Student: The target is the FHA domain-containing protein from Aureliella helgolandensis.

Target sequence: MPSFIGLNFGRETENNTSGAVILRGPHQSIQLDIGHDGAVTIPVKDADGDPIDLDDSTLRLIIKDYRGANVATLENGSIARESPNVTVTVNGAATAKRRTLRWHLLDITDGGLVEVAAGYFPVY

Starting minibinder sequence: DDEVDVDLDFSNEDFEYVKATSKSGYHLEVSGEFYEEKGEIDILIHIWEKGADPDDESQAKLFMVKIKSKKRKVKLRLDLDFLLNQ

Folding the sequences together gives this model.
């Protein structure tokens, strides 16, 4: 984390996907039921379909609504990994209604910004 | 035909969100994410019928579209007759 004091909710840094190096394959849609409150497993593979090695990575998951507003930001300690997958917990408030969320999984190791997975959570 | 032109401008950030209304009165909200390295834009198009509540995303019909573009200023022409008859 840079020394970010601005506190516009460290959210500007937490929401930042601009200029990321894109390592991932195509967007993935991972459907969730309305009211889902719990585990979501995300496969993490590059454009060739090969697993991306995350063993020594510092990860961040950003979840936004369709208007770009932040819904959740999960930091490294909340992201379980067992290659080629990561597992996160998605709060039932985020899935309480029919909607489609945008998500980005970022490798931020050593101040980098590498998008290693991204897609949608269609909730219906 | 009921068409809507939507301008997406990614000059300042890699995300854009715009609102539009068709001549027939459909409310649209279009959002896009620009991926410079891939030369791609991932677009969500939400369309509400007349009488629907535009503050309620669940009342919208949703289309997920990917387009190729290395340009950060993009004009989309949306054909609602085509989109709504899918």
């Amino acid at each position: 984390m840079p020394s970010f004091i601005g506190l516009n909710f460290g959210r500007e840094t937490e929401n930042n996907t601009s200029g990321a190096v894109i390592l991932r394959g195509p967007h993935q849609s991972i459907q969730l039921d309305i009211g889902h409150d719990g585990a979501v497993t995300i496969p993490v593979k590059d454009a060739d379909g090969d697993p991306i090695d995350l063993d020594d990575s510092t990860l961040r998951l950003i979840i936004k609504d369709y208007r770009g507003a932040n819904v959740a930001t999960l930091e490294n300690g909340s992201i379980a990994r067992e290659s080629p997958n990561v597992t996160v917990t998605v709060n039932g408030a985020a899935t309480a209604k029919r909607r489609t969320l945008r998500w980005h999984l970022l490798d931020i190791t050593d101040g980098g910004l590498v998008e290693v997975a991204a897609g949608y959570f269609p909730v219906y | 035909d009921d068409e809507v032109d939507v301008d997406l401008d990614f000059s300042n950030e890699d995300f854009e969100y715009v609102k539009a209304t068709s001549k027939s009165g459909y409310h649209l909200e279009v959002s896009g994410e620009f991926y410079e390295e891939k030369g791609e834009i991932d677009i969500l198009i939400h369309i509400w019928e007349k009488g629907a509540d535009p503050d309620d995303e669940s009342q919208a019909k949703l289309f997920m579209v990917k387009i190729k573009s290395k340009k950060r200023k993009v004009k989309l022409r949306l054909d609602l007759d085509f989109l709504l008859n899918q």

Every structure and binding outcome discussed here is a computed prediction, not a measurement.

What does E29R do to the binder?

Tutor: It is predicted to weaken binding, so the parent sequence stays. E29, on the binder's third strand, forms a salt bridge with the target's R67, and both rests against and hydrogen-bonds to its Y66. With arginine there, the model cannot place the binder reliably, probably because an attraction to R67 becomes a repulsion.

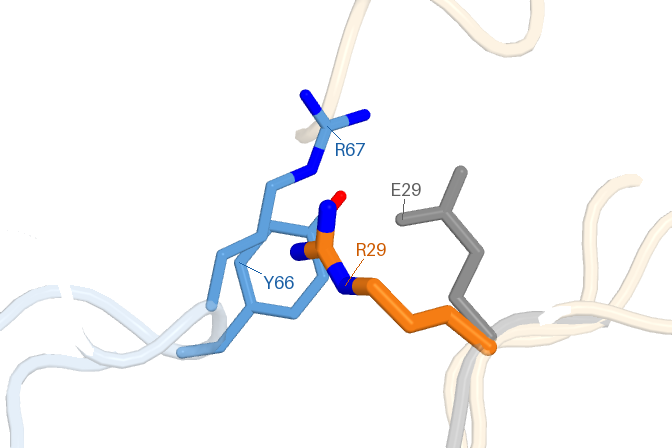
E29R overlaid on the parent's pose near target Y66 and R67, with the old side chain gray, the new one orange and target residues blue. Throughout, dashed lines are the polar contacts of just the one model drawn; the text counts only contacts that most of the models share.

Student: What about A60Y?

Tutor: That variant comes out behind in the prediction and is dropped. A60 sits in a loop and hydrogen-bonds through its backbone to the target's R98. Tyrosine keeps that bond and adds one to target T100, but the binder's E57 stops lying against target Y66 and R99, and its E33 loses a salt bridge to K64. Other polar contacts form, yet fitting in the large ring seems to cost more than they return.

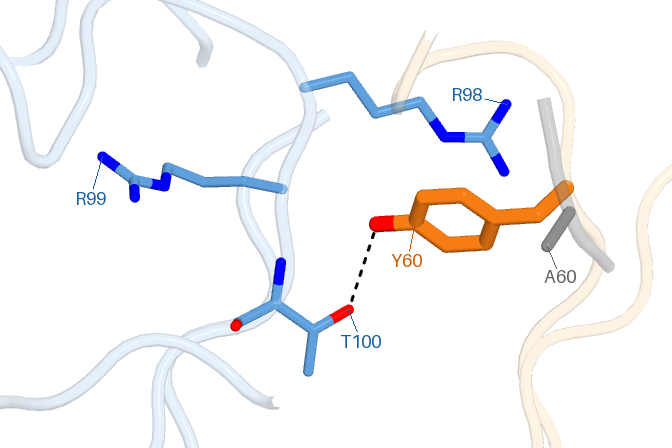
A60Y beside target R98, R99 and T100.

Student: How does Y17K fare?

Tutor: The modelled interaction gets weaker, and the parent sequence is unchanged. Y17, on the second strand, lies against the target's R67 and hydrogen-bonds to it. The lysine variant has no dependable placement. A positive charge beside that arginine is the likely trouble.

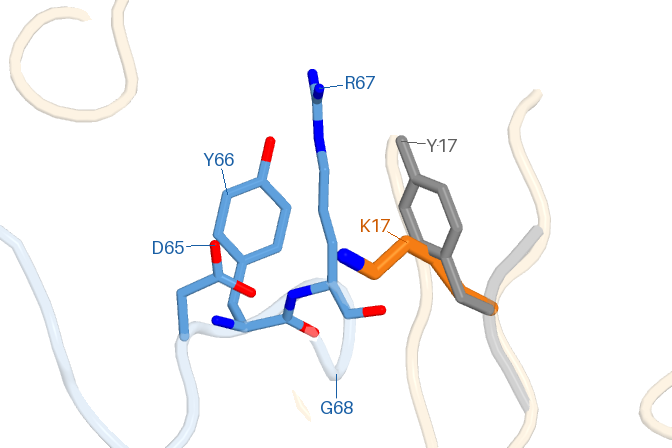
Y17K overlaid on the parent's pose near target Y66, R67 and G68.

Student: And L44M, on the fourth strand?

Tutor: The prediction is about level, so leucine stays. L44 sits against the target's R102 and Y120, and the longer methionine also reaches Y66 and T100. However, the binder moves, its F15 leaves R102, and its E57 loses a hydrogen bond to the backbone of T100. The gains and losses may simply cancel.

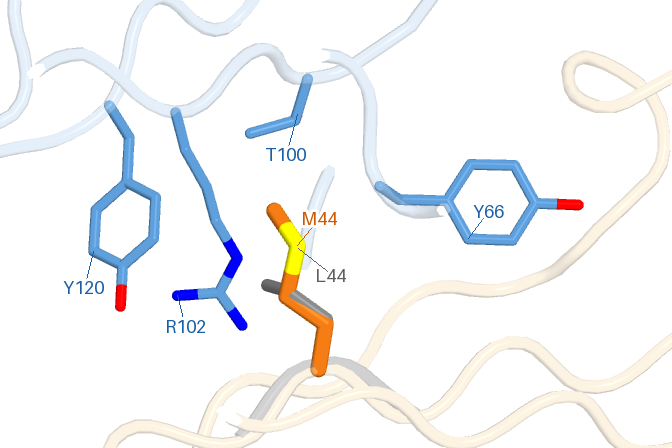
L44M among target Y66, T100, R102 and Y120, with the parent overlaid on the new pose.

Student: What happens with Y17F and K38E together?

Tutor: Predicted binding hardly changes, and neither is kept. Phenylalanine gives up the hydrogen bond to the target's R67 but still lies against it, and also meets Y66. In the loop after the third strand, K38 rested on target I22, whereas glutamate forms a salt bridge with R24. The binder repositions, gaining a salt bridge to target K97 and losing the one to K64. The two substitutions' effects cannot be separated.

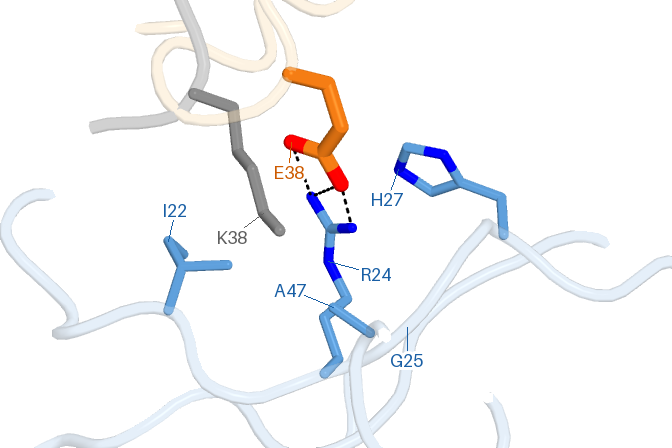
K38E near target I22, R24, G25 and H27.

Student: And Y17L with K38Y?

Tutor: This pair is predicted to strengthen binding, and the variant becomes the parent sequence. Leucine keeps contact with the target's R67 without a hydrogen bond. Y38 exchanges the contact with target I22 for one with R24, lying along that residue and hydrogen-bonding to its backbone.

As the binder settles differently, the backbone of its P54 gains a hydrogen bond to R67, although its K19 comes near that same positive charge and its D42 loses a hydrogen bond to target H27. Tyrosine's mix of ring surface and hydroxyl plausibly suits the R24 loop, but neither substitution can take the credit alone.

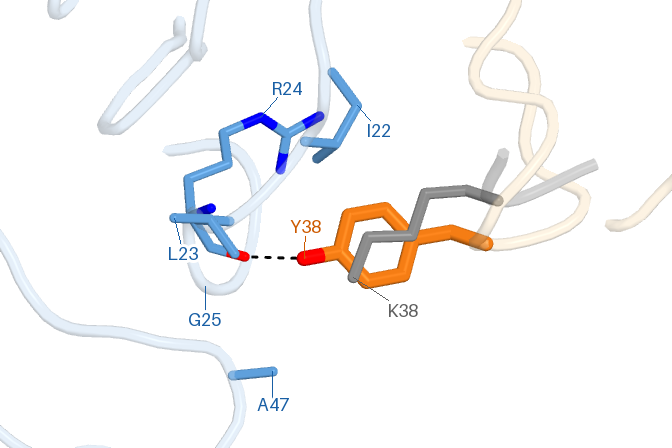
K38Y near target I22, L23, R24 and G25.

Student: What does E3T do?

Tutor: By the model, the variant is more likely to bind, so T3 joins the parent sequence. Position 3 is on the first strand, and neither residue makes a lasting contact with the target. Threonine generally suits strands, but the contacts do not explain this gain.

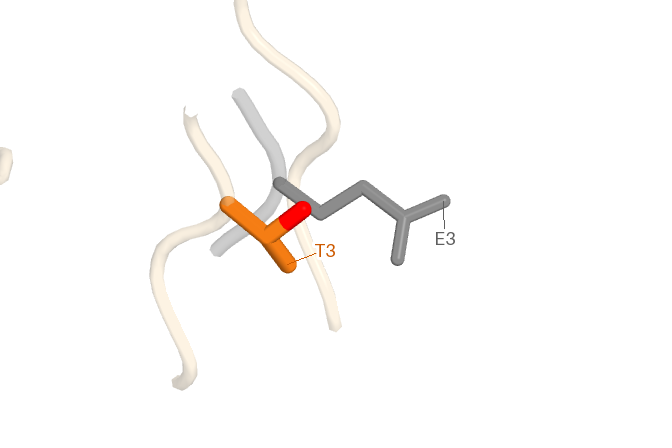
E3T, with no target residue close enough to be drawn.

Student: How about I43A?

Tutor: It is expected to be a weaker binder and is set aside. I43, on the fourth strand, only grazes the target's Y120, and alanine grazes Y120 and R102. Elsewhere, the binder's M64 loses contact with target P122, while its Y35 gains a hydrogen bond to H27. With so little direct contact, any effect is probably indirect.

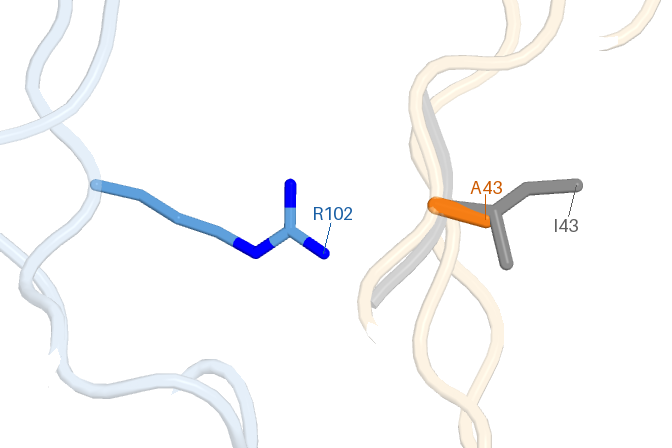
I43A near target R102, with the parent overlaid on the new pose.

Student: What comes of F10W plus S31K?

Tutor: The modelled interaction gets much weaker, so both are discarded. F10 is a loop residue with no regular target contact. S31, on the third strand, hydrogen-bonds to the backbone of target Y66, and to R102 through both its side chain and its backbone. The model finds no trustworthy arrangement for the variant. A long, positive lysine could disrupt those bonds and repel R102, though the tryptophan may also contribute.

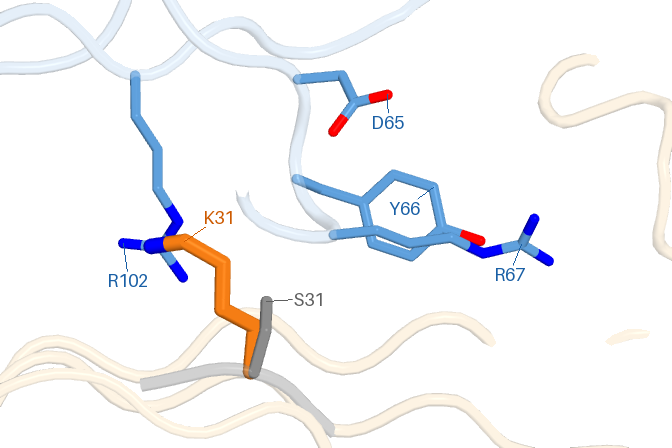
S31K overlaid on the parent's pose near target Y66, R67 and R102.

Student: And G32E?

Tutor: It falls far behind in the prediction, and glycine stays. G32, also on the third strand, only brushes the target's R102, and with glutamate the binder cannot be placed with confidence. Opposite charges might seem a good match, but neighbouring side chains on a strand point to opposite faces. Since the binder's S31 and E33 face the target, E32 may point into the binder and disturb its fold.

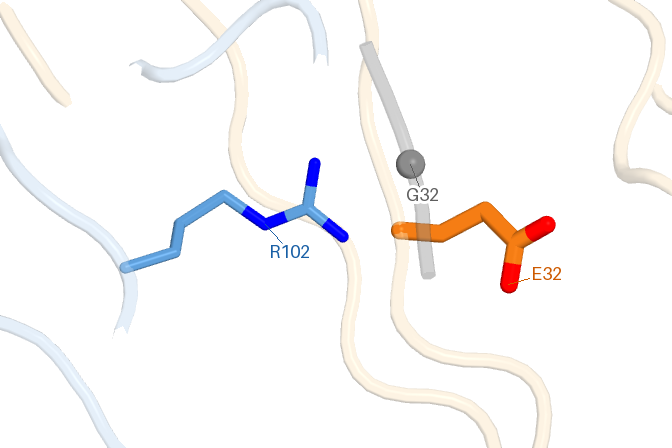
G32E near target R102.

Student: What is the result of D42N?

Tutor: A stronger binder is expected, and N42 enters the parent sequence. On the fourth strand, D42 rests against the target's H27. Asparagine keeps that contact and adds a hydrogen bond from its backbone to target Y120. The binder's Y35 now meets target P26 and hydrogen-bonds to the backbone of G25, while its E37 lies against R24. A neutral side chain of similar size may let this edge nestle closer to the target's loop.

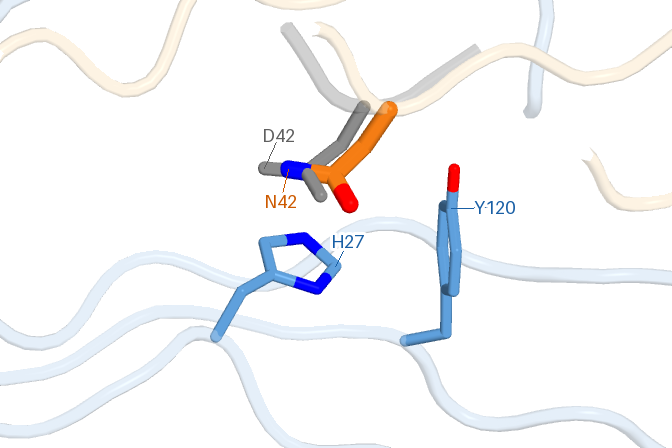
D42N beside target H27 and Y120.

Student: What does I43A do in this parent sequence?

Tutor: Here the prediction is essentially unchanged, and isoleucine is retained. Both residues just skim the target's Y120, though the binder shifts. Since the same substitution came out behind earlier, its effect seems to depend on the surrounding sequence, and in neither case does it help.

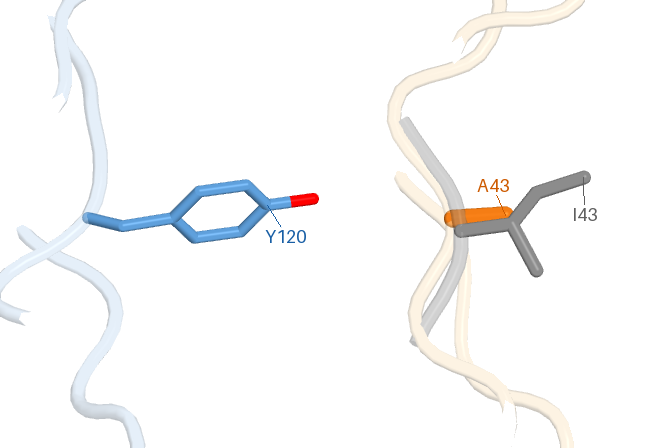
I43A near target Y120.

Student: And F82W, in the helix?

Tutor: It comes out neither ahead nor behind in the prediction, so it is not adopted. Neither aromatic residue holds a contact with the target. The binder moves and its F15 leaves target R102, apparently at little cost.

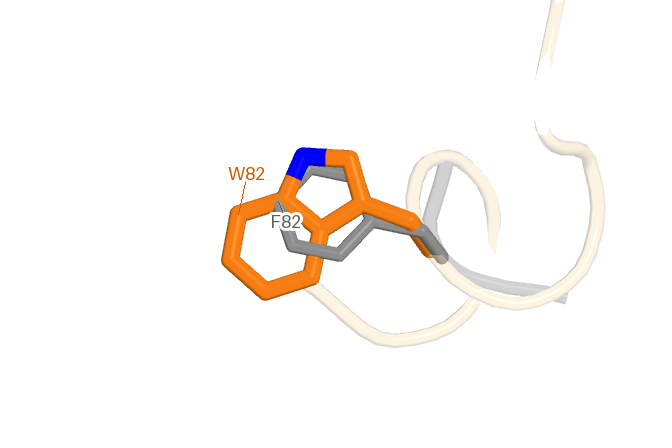
F82W with the parent overlaid on the new pose and no target residue close enough to be drawn.

Student: How does H46M turn out?

Tutor: The model makes it far less likely to bind, and histidine stays. H46, on the fourth strand, lies against the target's Y66, as does methionine. The binder's N42 gains a backbone hydrogen bond to target R102, but its F15 leaves that arginine and its E57 loses the bond to T100's backbone. Those same losses were tolerated with L44M, so they hardly explain the size of this drop. Histidine's flat, polar ring may fit beside Y66 in a way a flexible chain cannot.

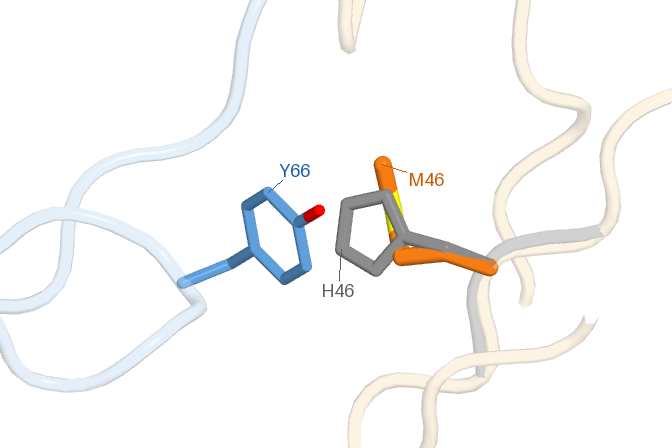
H46M beside target Y66, with the parent overlaid on the new pose.

Student: What about L62K?

Tutor: It is predicted to weaken binding sharply and is not carried forward. L62, on the fifth strand, has only glancing contact with the target's R98 and T100. Lysine keeps no lasting contact, and the binder adopts a different pose. A positive charge may be unwelcome near R98, or leucine may support the binder's own structure.

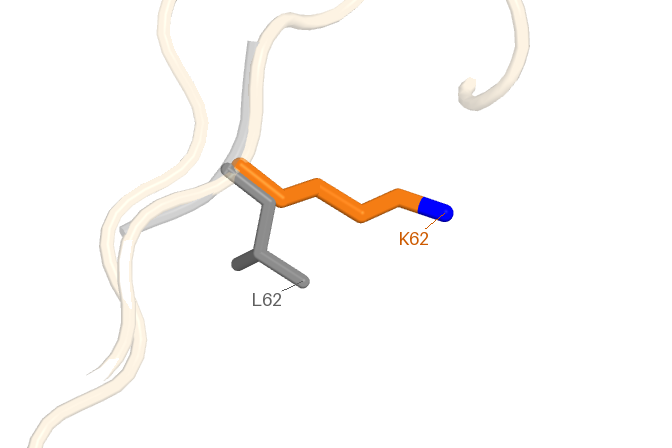
L62K with the parent overlaid on the new pose and no target residue close enough to be drawn.

Student: And E37K?

Tutor: This is expected to be a much weaker binder, so glutamate remains. The loop residue E37 lies along the target's R24 and forms a salt bridge with it. Lysine instead hydrogen-bonds to the backbone of target I22, and the binder's Y35 loses its hold on G25 and P26. Reversing the charge probably pushes this loop away from R24.

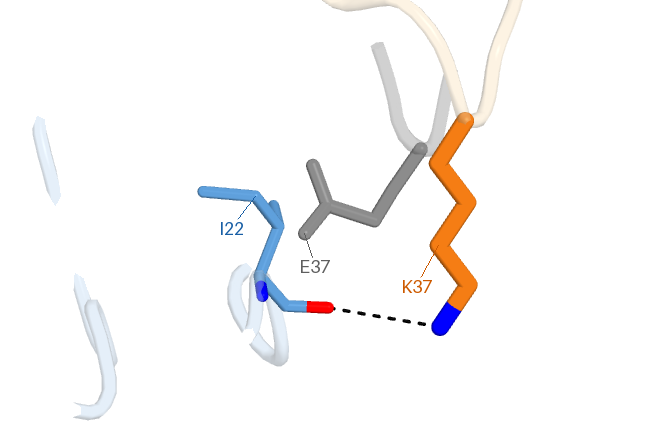
E37K near target I22, with the parent overlaid on the new pose.

Student: What does L17D do?

Tutor: The modelled interaction weakens greatly, and leucine is kept. L17 rests against the target's R67, while the aspartate variant has no reliable placement. Both charges have now fared badly here, so repulsion cannot be the whole story. The position seems to want a bulky, uncharged side chain to cover the arginine, and aspartate is also poorly suited to strands.

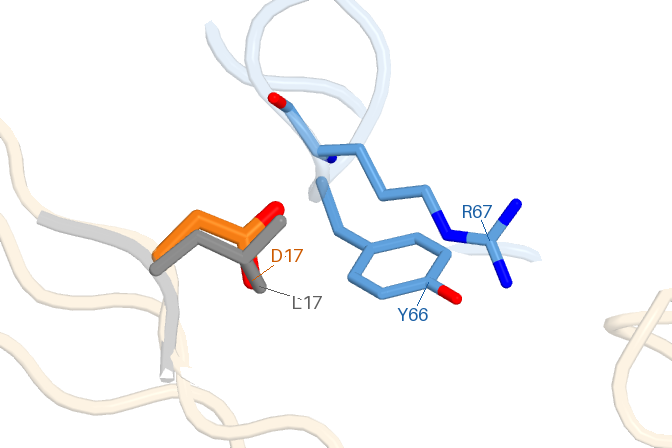
L17D overlaid on the parent's pose near target Y66 and R67.

Student: How do Y35W and E36H do together?

Tutor: They come out behind in the prediction, leaving the parent sequence as it is. Y35, on the third strand, lies against the target's R24, P26 and H27 and hydrogen-bonds to the backbone of G25. Tryptophan keeps the surface contacts and reaches target A118, but loses the hydrogen bond. In the adjoining loop, E36 has no lasting contact, and histidine only grazes target F9 and R24. The missing bond could matter, though either substitution may be responsible.

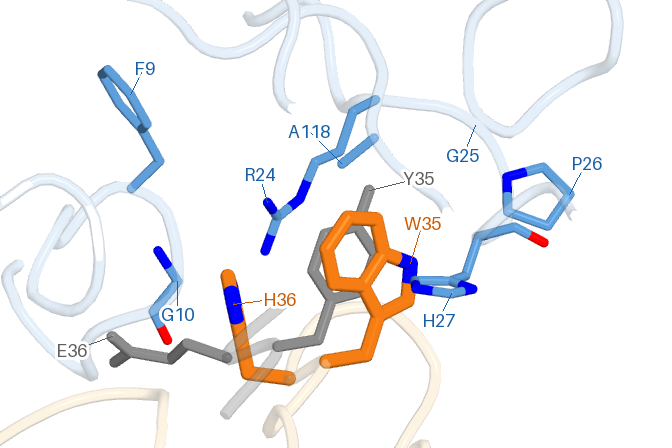
Y35W and E36H near target F9, R24, G25, P26, H27 and A118.

Student: And A60L?

Tutor: Predicted binding is far weaker, so alanine stays. A60 holds the target's R98 through a backbone hydrogen bond, and with leucine the model cannot settle on a complex. Since tyrosine also fell behind, this loop position probably prefers a small side chain.

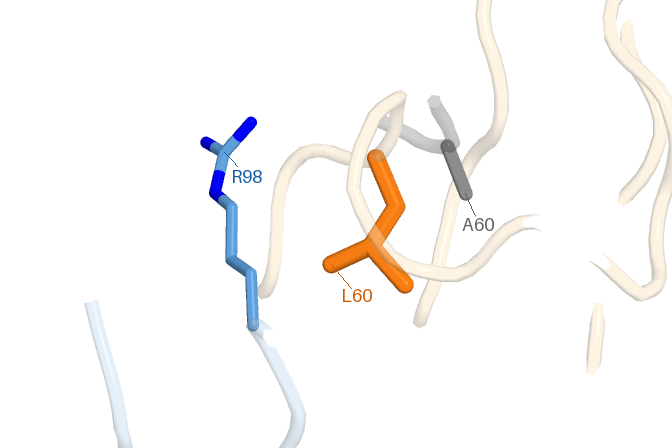
A60L overlaid near target R98.

Student: Which design is best overall?

Tutor: The one carrying E3T, Y17L, K38Y and D42N. It comes out far ahead of the starting design in the prediction, with a confidently modelled interface.

Final sequence: DDTVDVDLDFSNEDFELVKATSKSGYHLEVSGEFYEEYGEINILIHIWEKGADPDDESQAKLFMVKIKSKKRKVKLRLDLDFLLNQ

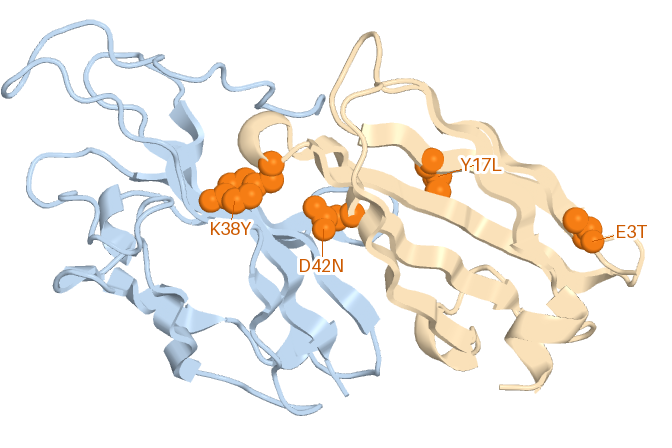
The whole final complex, with the target pale blue, the binder pale orange and the side chains that differ from the start as orange spheres.

Student: What does this target want from a binder?

Tutor: The predictions favor meeting its arginine-rich surface with well-placed acids and uncharged bulk. Around target Y66 and R67, they favor glutamate at binder position 29, histidine at 46 and a large uncharged residue such as leucine at 17. At target R102, the binder's small S31 supplies hydrogen bonds and its E33 a salt bridge, while position 44 takes leucine or methionine against R102 and Y120.

For the target's loop from R24 to H27, the favored set is tyrosine at binder positions 35 and 38, glutamate at 37 and neutral asparagine at 42, though the evidence for both tyrosines comes from paired substitutions. At the other end, the binder's E57, S58 and A60 hold target R98 to T100, largely through hydrogen bonds involving the backbone.

The predictions disfavor positive charge at binder positions 29, 37 and 62, and probably 31, as well as either charge at 17, glutamate in place of G32, and bulk at 60. Extra contacts alone are not enough: the favored side chains fit their patch of the target while preserving their neighbours' hold on it.